# An antibody Fv against the helical face of a monooxygenase

The site posed a problem of mixed chemistry. Leucine, valine, isoleucine and proline side chains lay among glutamates, arginines and glutamines, on a surface built from helices, a stretch of strand and a loop. A binder had to cover the greasy parts while leaving their polar neighbours either water or a partner.

The target was an antibiotic biosynthesis monooxygenase from Propionibacteriaceae, possibly a single domain of it: MSYQVIAQYRARPDTADQVAELLPRLAAASRTEAGCQAYTVNRDLEDTARFVIVETYRTAEDLATHRETEHFNEIAVGQIIPLLAHREVSAGQLDPV

The starting binder was an antibody Fv with a heavy and a light chain: VH: EVQLQQSGAELVRPGASVKLSCKASGYNFTGHTYHWVKQTPVHGLEWIGAIYPKFRLIVYNQKFKGKATLTADISSTTAYMELRSLTSEDSAVYFCISYEFRKGEDYWGQGTTLTVSS VL: DIVMTQSPSSLAVSAGEKVTLSCKSSQSRLNIANGKELLAWYQQKPGLSPTLLIYWGNKRYSGVPDRFTGSGSGTDFTLTITSVQAEDLAVYYCKQYHYKLTFGGGTKLEIK

Structure prediction before any mutation:
Amino acid sequence: MSYQVIAQYRARPDTADQVAELLPRLAAASRTEAGCQAYTVNRDLEDTARFVIVETYRTAEDLATHRETEHFNEIAVGQIIPLLAHREVSAGQLDPV
Amino acid sequence: EVQLQQSGAELVRPGASVKLSCKASGYNFTGHTYHWVKQTPVHGLEWIGAIYPKFRLIVYNQKFKGKATLTADISSTTAYMELRSLTSEDSAVYFCISYEFRKGEDYWGQGTTLTVSS
Amino acid sequence: DIVMTQSPSSLAVSAGEKVTLSCKSSQSRLNIANGKELLAWYQQKPGLSPTLLIYWGNKRYSGVPDRFTGSGSGTDFTLTITSVQAEDLAVYYCKQYHYKLTFGGGTKLEIK
């Protein structure tokens, strides 16, 4: 079974390009984790300050490990999140294909 | 003008809990991050954790997980830190700090002295 | 984890002298997205809370006298006081402020 996270970020109008620059770095670092099966970053075509991140982990415990990594805390918590106007995260278990 | 008013000094017994407060005024409460710092002569300034009220995000120093619990009440513009299972090692001055990333400036409360004594 | 190392741990100087305080971080403090050094300096006078002197590595906070200068980049940072005055008796701390705050051990400055 895999565990999916959908994070919805909306940057402030004046920080959207900074967020767009940082998210690929976070994605690349996250993909190096043994438990990370997929990590994609998507920018909304109509509201260009809005981003959707889709993450897939082997288990919920691998998601917990992800949130303790230096790259999550240094890039997401330390650099991206301070630039956001809104942040919403949902997570759930995916059925086997 | 940014102002942080912390709760008054506390004298408590070992094993008790205490909840410290940090009242913010003069700015948009949810536009800032609130940090807590412990100061002792032996360890200097130690970061305990931070709360981002807008995002309901809390980050702890691993050393203080289980000891400290951070909360915030947006309607009263107050950040809180609860310290549990107090020991003499928890005796310190505790500061709250308000930080806004875009300006790069921070503001410190006046400090709360906690004394844990038998 | 980032380690912040300050030196010297203490010093005593005569009024009017120049002092240089060192702060070294174990990792670069440069924020690539905005080009700012996430490094600040604080003055803590006896019995008081710390007060901000310098942020972003070299920007003087409003009201801080010109004799206080922050410099450096990456991992090596310096606070310079060009003409120390009696009122500068304090402990000086550097701090990095990424997602967490990490403080140096402080430098105690005494005036002879």

All structures and binding outcomes here were computed, and none was measured. Numbering runs sequentially along each chain, rather than by an antibody scheme. Binder residues are labelled heavy or light, and each mutant was compared with the baseline, the best design up to that point.

## The starting contacts of both chains

Heavy L57Q in CDR-H2, together with light Q27E in CDR-L1, appeared to compromise predicted binding. Heavy L57 had rested against target I81, while light Q27 had no consistent partner. The mutant could not be placed reliably on the target. A polar amide may have suited I81 poorly, but its effect could not be separated from that of the added charge.

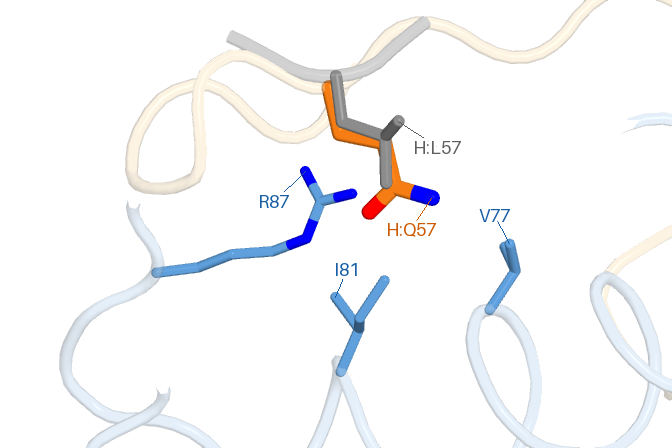
Heavy L57Q near target V77, I81 and R87, with the mutant laid onto the earlier pose; in close-ups the old side chain is gray, the new one orange and the target's residues blue. These views use one predicted model apiece and draw its polar contacts as dashes; the text counts only contacts that most of the models share.

The mutant carrying heavy F101W and R102K, both in CDR-H3, behaved as a compromised binder in the model. Heavy F101 had covered target P82 and L83, and heavy R102 had formed a salt bridge with target D14 while lying against the similarly charged R12. No dependable pose emerged. Either the bulkier ring or the loss of the guanidinium group could have been responsible.

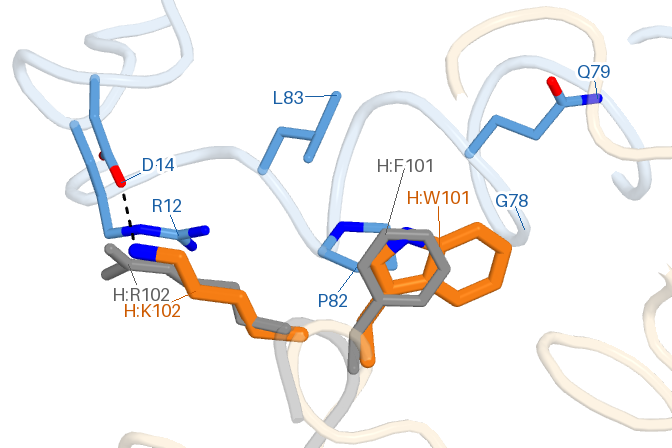
Heavy F101W and R102K with target R12, D14, G78, Q79, P82 and L83.

The pairing of heavy K54V in CDR-H2 with light Y99L in CDR-L3 looked like a worse binder than the baseline in the prediction. Heavy K54 had sat near the positive charge of target R12, and light Y99 had spread over target N73, E74 and V77. The docking became uncertain. Any relief of repulsion may have been outweighed by losing the tyrosine, though neither swap was tested alone.

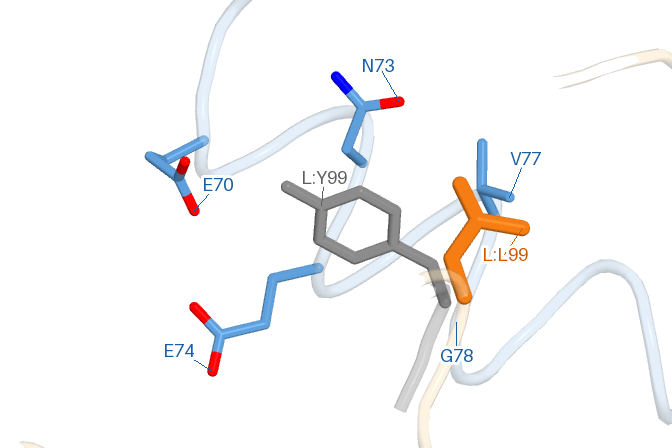
Light Y99L near target E70, N73, E74, V77 and G78, with the mutant laid onto the earlier pose.

## CDR-L1 and the helix around target L22

Predicted binding after light A33I was far better than that of the baseline. The alanine had reached only target L22, whereas isoleucine also met Q18 and E21. Elsewhere, heavy F101 gained contact with target Q79, heavy R102 reached target L83, and light Y97 formed a hydrogen bond to the backbone of target G78. The larger side chain probably filled spare room along the helix, where even polar residues offer nonpolar stems, and helped seat the other loops. This mutant became the baseline.

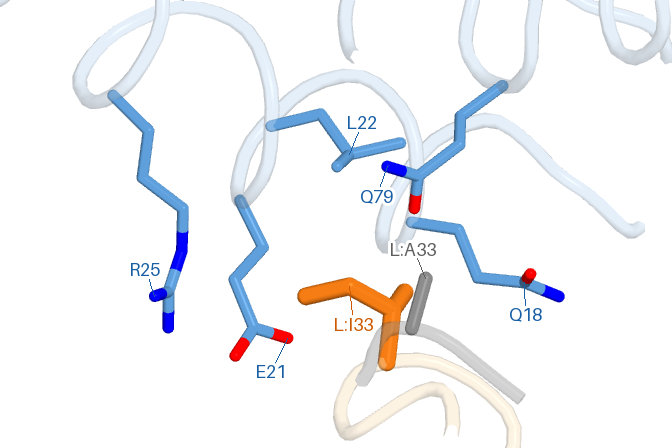
Light A33I with target Q18, E21, L22, R25 and Q79.

Next door, light I32D appeared to weaken computed binding. The isoleucine had only grazed target R25. Aspartate might have paired with that arginine, but it found no lasting partner, and the binder adopted a different pose. A nearby opposite charge was evidently no guarantee of a salt bridge.

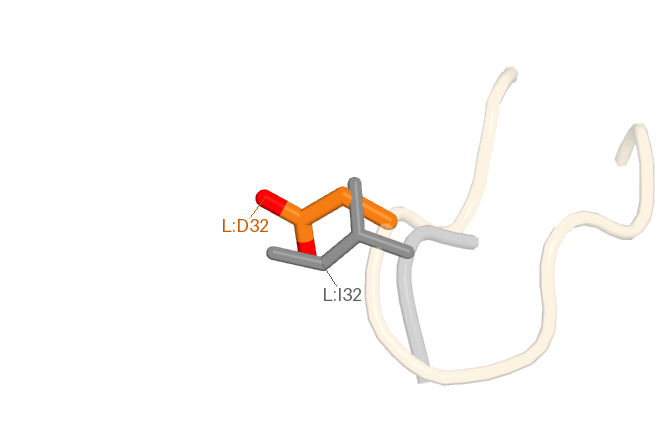
Light I32D, with the old binder laid onto the new pose and no target residue close enough to be drawn.

## The heavy loops around target I81 and P82

Heavy E100D, in CDR-H3, behaved as a severely compromised binder in the prediction. The glutamate had made no regular contact with the target, yet shortening it by one methylene left the complex without a trustworthy pose. The contacts did not explain this, although a role in shaping the loop was possible.

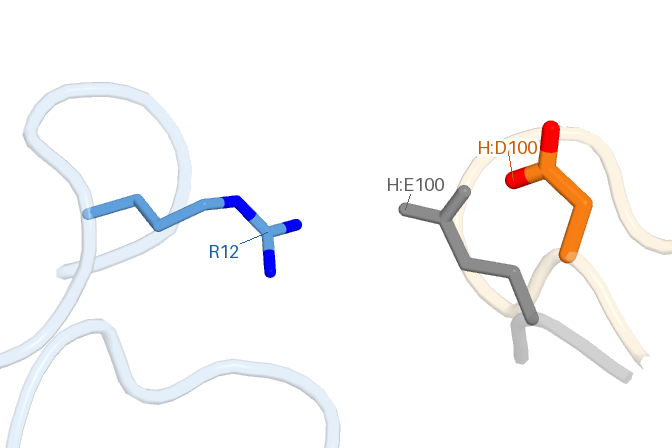
Heavy E100D with target R12.

The heavy L57I mutant looked like a better binder than the baseline in the model. Leucine had by then been touching target I81 and R87, and isoleucine lay against V77 and I81 instead. Branching nearer the backbone seemed to suit this nonpolar pair. The gain came even though heavy Y52 lost both its contact with target V77 and its hydrogen bond to that residue's backbone. The swap was carried forward alongside light A33I.

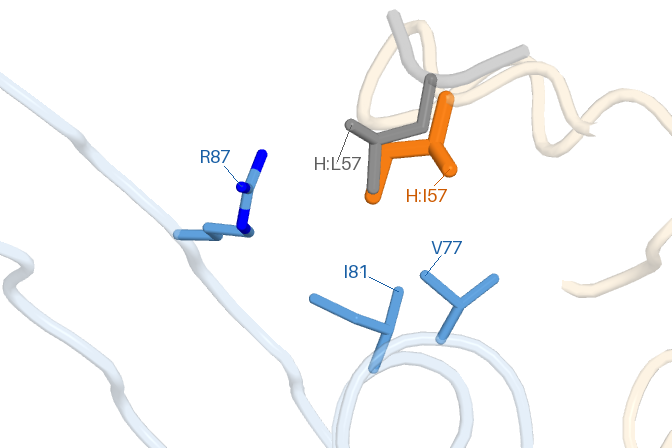
Heavy L57I with target V77, I81 and R87.

Computed binding after heavy F101I was worse than that of the baseline. Phenylalanine had spanned target Q79, P82 and L83, and isoleucine kept only P82. Heavy Y52 recovered its contact and backbone hydrogen bond with target V77, but this did not make up the difference. The compact side chain probably could not cover as much as the flat ring.

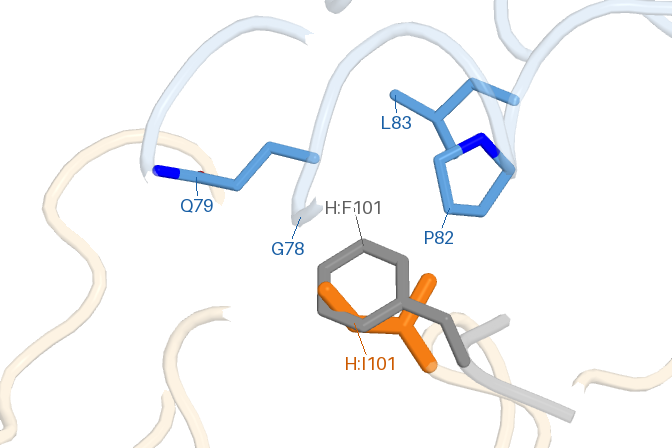
Heavy F101I with target G78, Q79, P82 and L83.

In the calculation, heavy F101G appeared to compromise binding severely. Glycine left no side chain to cover target Q79, P82 and L83, and no convincing arrangement was found. Added backbone freedom in CDR-H3 may have compounded the loss.

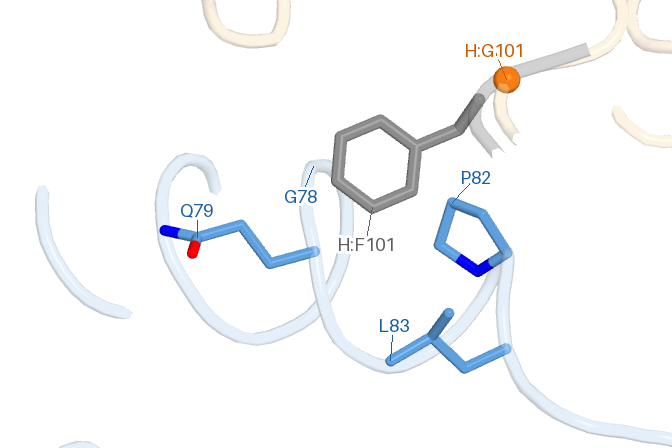
Heavy F101G with target G78, Q79, P82 and L83.

Heavy F101M behaved as a much poorer binder in the model. Methionine retained target Q79 and P82 but missed L83, and light Y97 stopped resting on target G78. A flexible chain seemed a poor substitute for a rigid ring, although the contacts did not fully account for the size of the drop.

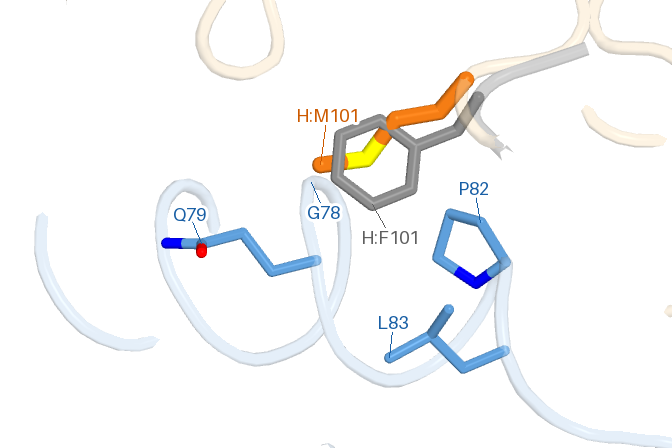
Heavy F101M with target G78, Q79, P82 and L83.

The heavy Y52M mutant, altered in CDR-H2, looked far worse than the baseline in predicted binding. Tyrosine had leaned on target I81 and P82, whereas methionine met V77 and P82. Heavy R102 gained a salt bridge to target D14 but let go of L83, and light Y97 no longer lay against target G78. The salt bridge apparently could not compensate for the disturbed packing.

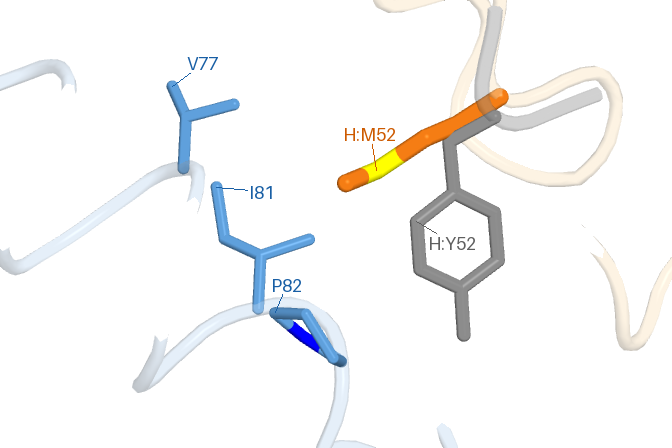
Heavy Y52M with target V77, I81 and P82.

## CDR-H2, CDR-H3 and the adjoining light loops

Modelled binding after heavy I57V and light H98T, the latter in CDR-L3, was better than that of the baseline. Valine kept target V77 and gave up I81, while nearby heavy V59 also came into contact with V77. Light H98 had pressed against target E74, but threonine merely brushed E74 and G78. The smaller side chains may have let the loops settle more comfortably, though neither swap could be credited alone. Both entered the baseline.

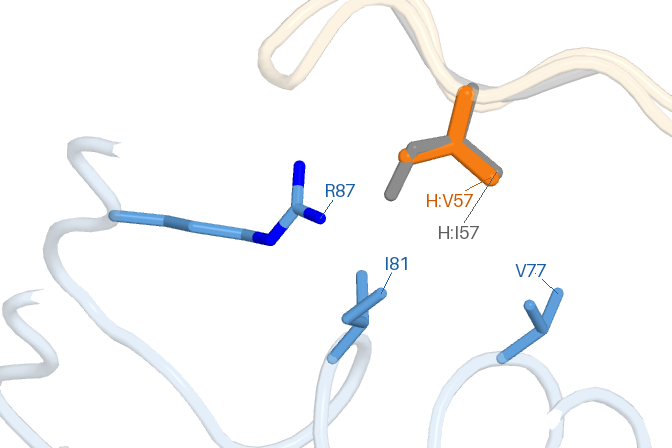
Heavy I57V with target V77, I81 and R87.

Heavy Y52F appeared to damage predicted binding heavily. It preserved the ring that had lain on target I81 and P82 and removed only the hydroxyl, yet the pose became unreliable. Heavy Y52 showed no hydrogen bond to the target in this baseline, so the contacts left the result unexplained. Methionine also lacked that hydroxyl, which suggested that the whole tyrosine mattered.

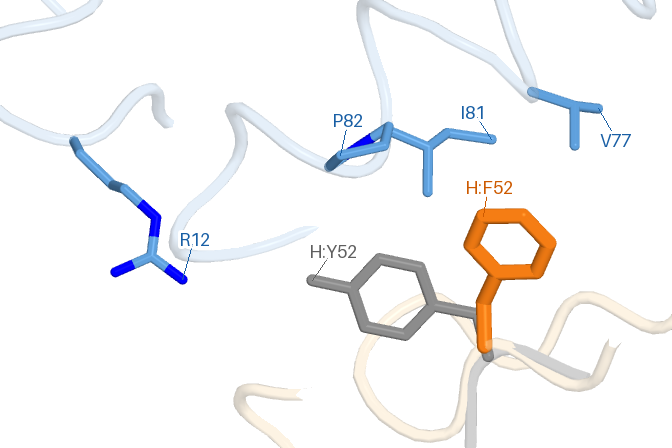
Heavy Y52F near target R12, V77, I81 and P82, with the mutant laid onto the earlier pose.

Heavy F101L behaved as a weaker binder in the calculation. Leucine held target P82 but lost Q79 and L83, and light I33 lost a contact it had acquired with target R25. As with isoleucine and methionine, being hydrophobic did not seem sufficient here.

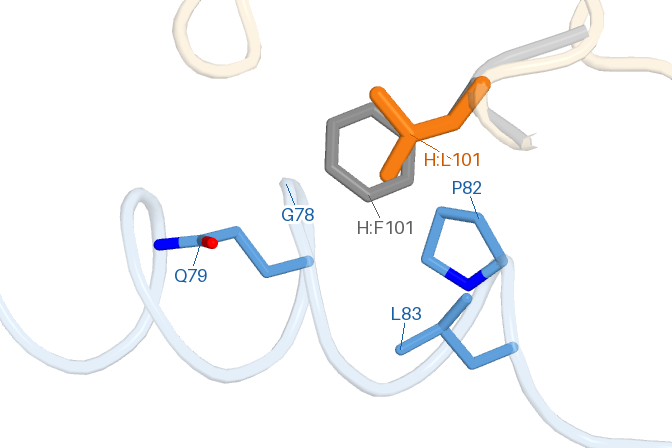
Heavy F101L with target G78, Q79, P82 and L83.

The mutant combining heavy F101L with light T98S looked like a worse binder than the baseline in the model. This time leucine reached target Q79 as well as P82, but still missed L83. Serine skimmed target E74 and G78, as threonine had, along with Q79, and light I32 settled against target R25. Since heavy F101L had been unfavorable alone, it was the likelier cause.

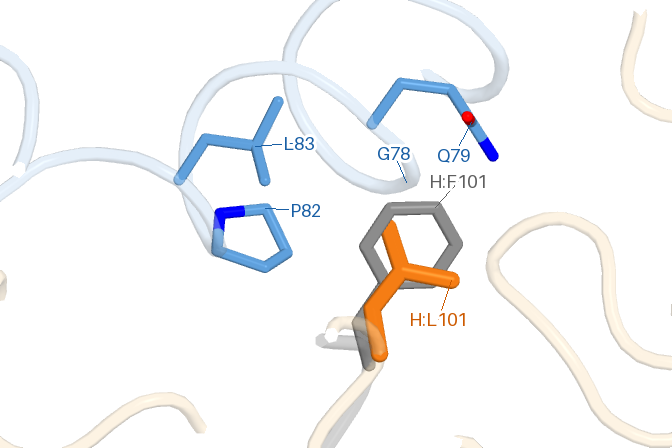
Heavy F101L, from the double mutant, with target G78, Q79, P82 and L83.

Predicted binding after heavy F55M in CDR-H2 and light N31R in CDR-L1 was far worse than that of the baseline. Methionine kept the phenylalanine's contacts with target I81, L84, A85, H86 and R87, and added a backbone hydrogen bond with R87. Light N31 had been hydrogen-bonded to target Q79, but arginine found no stable partner.

Light I32 and Y99 picked up target Q79 and V77, respectively. Meanwhile heavy F101 lost target Q79, heavy R102 lost target L83, and light I33 lost target R25. The pattern suggested disruption around target Q79, without clearing the methionine of blame.

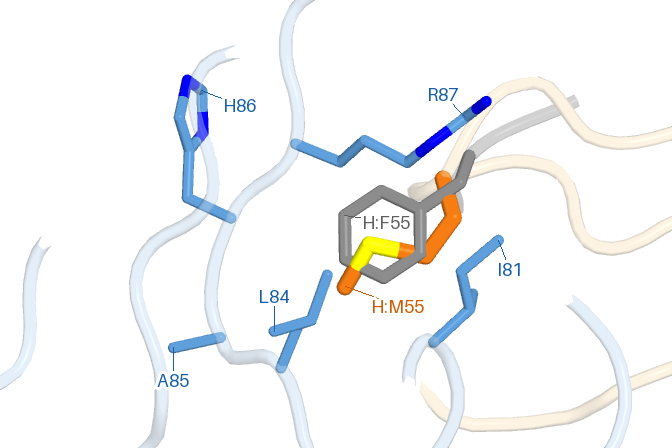
Heavy F55M with target I81, L84, A85, H86 and R87.

Heavy V57N appeared to undermine computed binding severely. Valine had rested on target V77, and with asparagine the binder could not be positioned with any certainty. An amide probably paid a price for shedding water beside a nonpolar patch. This reading fitted the earlier glutamine mutant and the tolerance of leucine, isoleucine and valine.

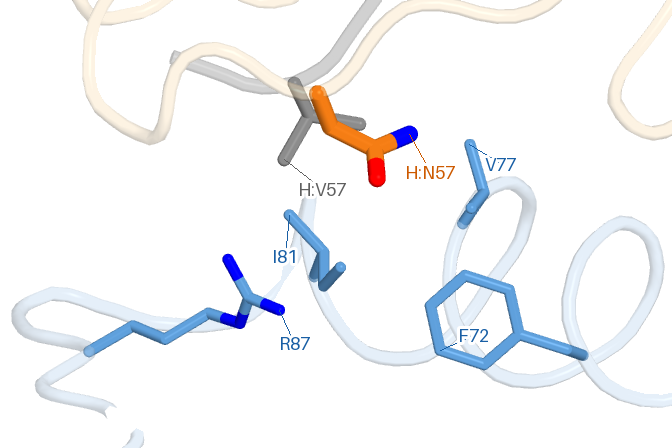
Heavy V57N near target F72, V77, I81 and R87.

## The interface as a whole

The best design differed from the start by light A33I, light H98T and heavy L57V, the last reached by way of isoleucine. It was predicted to bind far better than the starting Fv, with a confidently modelled interface.

Its sequence was: VH: EVQLQQSGAELVRPGASVKLSCKASGYNFTGHTYHWVKQTPVHGLEWIGAIYPKFRVIVYNQKFKGKATLTADISSTTAYMELRSLTSEDSAVYFCISYEFRKGEDYWGQGTTLTVSS VL: DIVMTQSPSSLAVSAGEKVTLSCKSSQSRLNIINGKELLAWYQQKPGLSPTLLIYWGNKRYSGVPDRFTGSGSGTDFTLTITSVQAEDLAVYYCKQYTYKLTFGGGTKLEIK

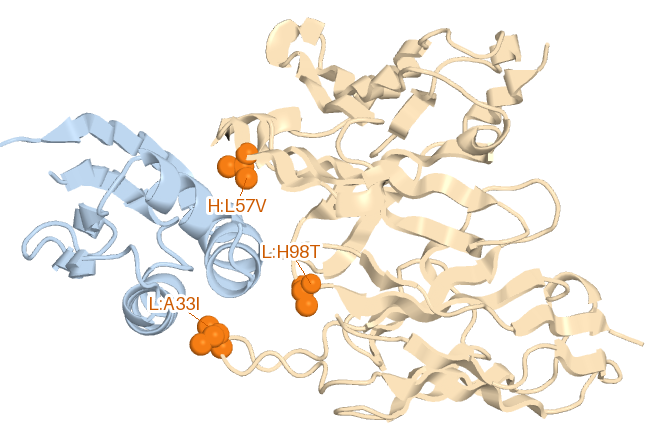
The whole final complex, with the target pale blue, the binder pale orange and the side chains that differ from the start as orange spheres.

The predictions favored aromatic cover over the target's nonpolar centre, with phenylalanine at heavy 101 across target Q79, P82 and L83, and tyrosine at heavy 52 on target I81 and P82. Heavy F55 extended that cover along target L84 to R87, although its ring was never tested alone. Branched aliphatic side chains were preferred at heavy 57, beside target V77, and at light 33, where isoleucine lay along target Q18, E21, L22 and R25.

Polar contacts surrounded these patches in the final model. Light N31 hydrogen-bonded to target Q79, light Y99 to target E70, light Y97 to the backbone of target G78, and heavy K54 to the backbone of target A85. Heavy K65, in the framework, formed a salt bridge with target E68. Their individual worth was not isolated, nor was that of the small threonine at light 98.

The predictions argued against amides at heavy 57, aspartate at light 32 and non-aromatic residues at heavy 101. They also favored leaving heavy Y52 and E100 intact, since even conservative swaps there brought large computed losses.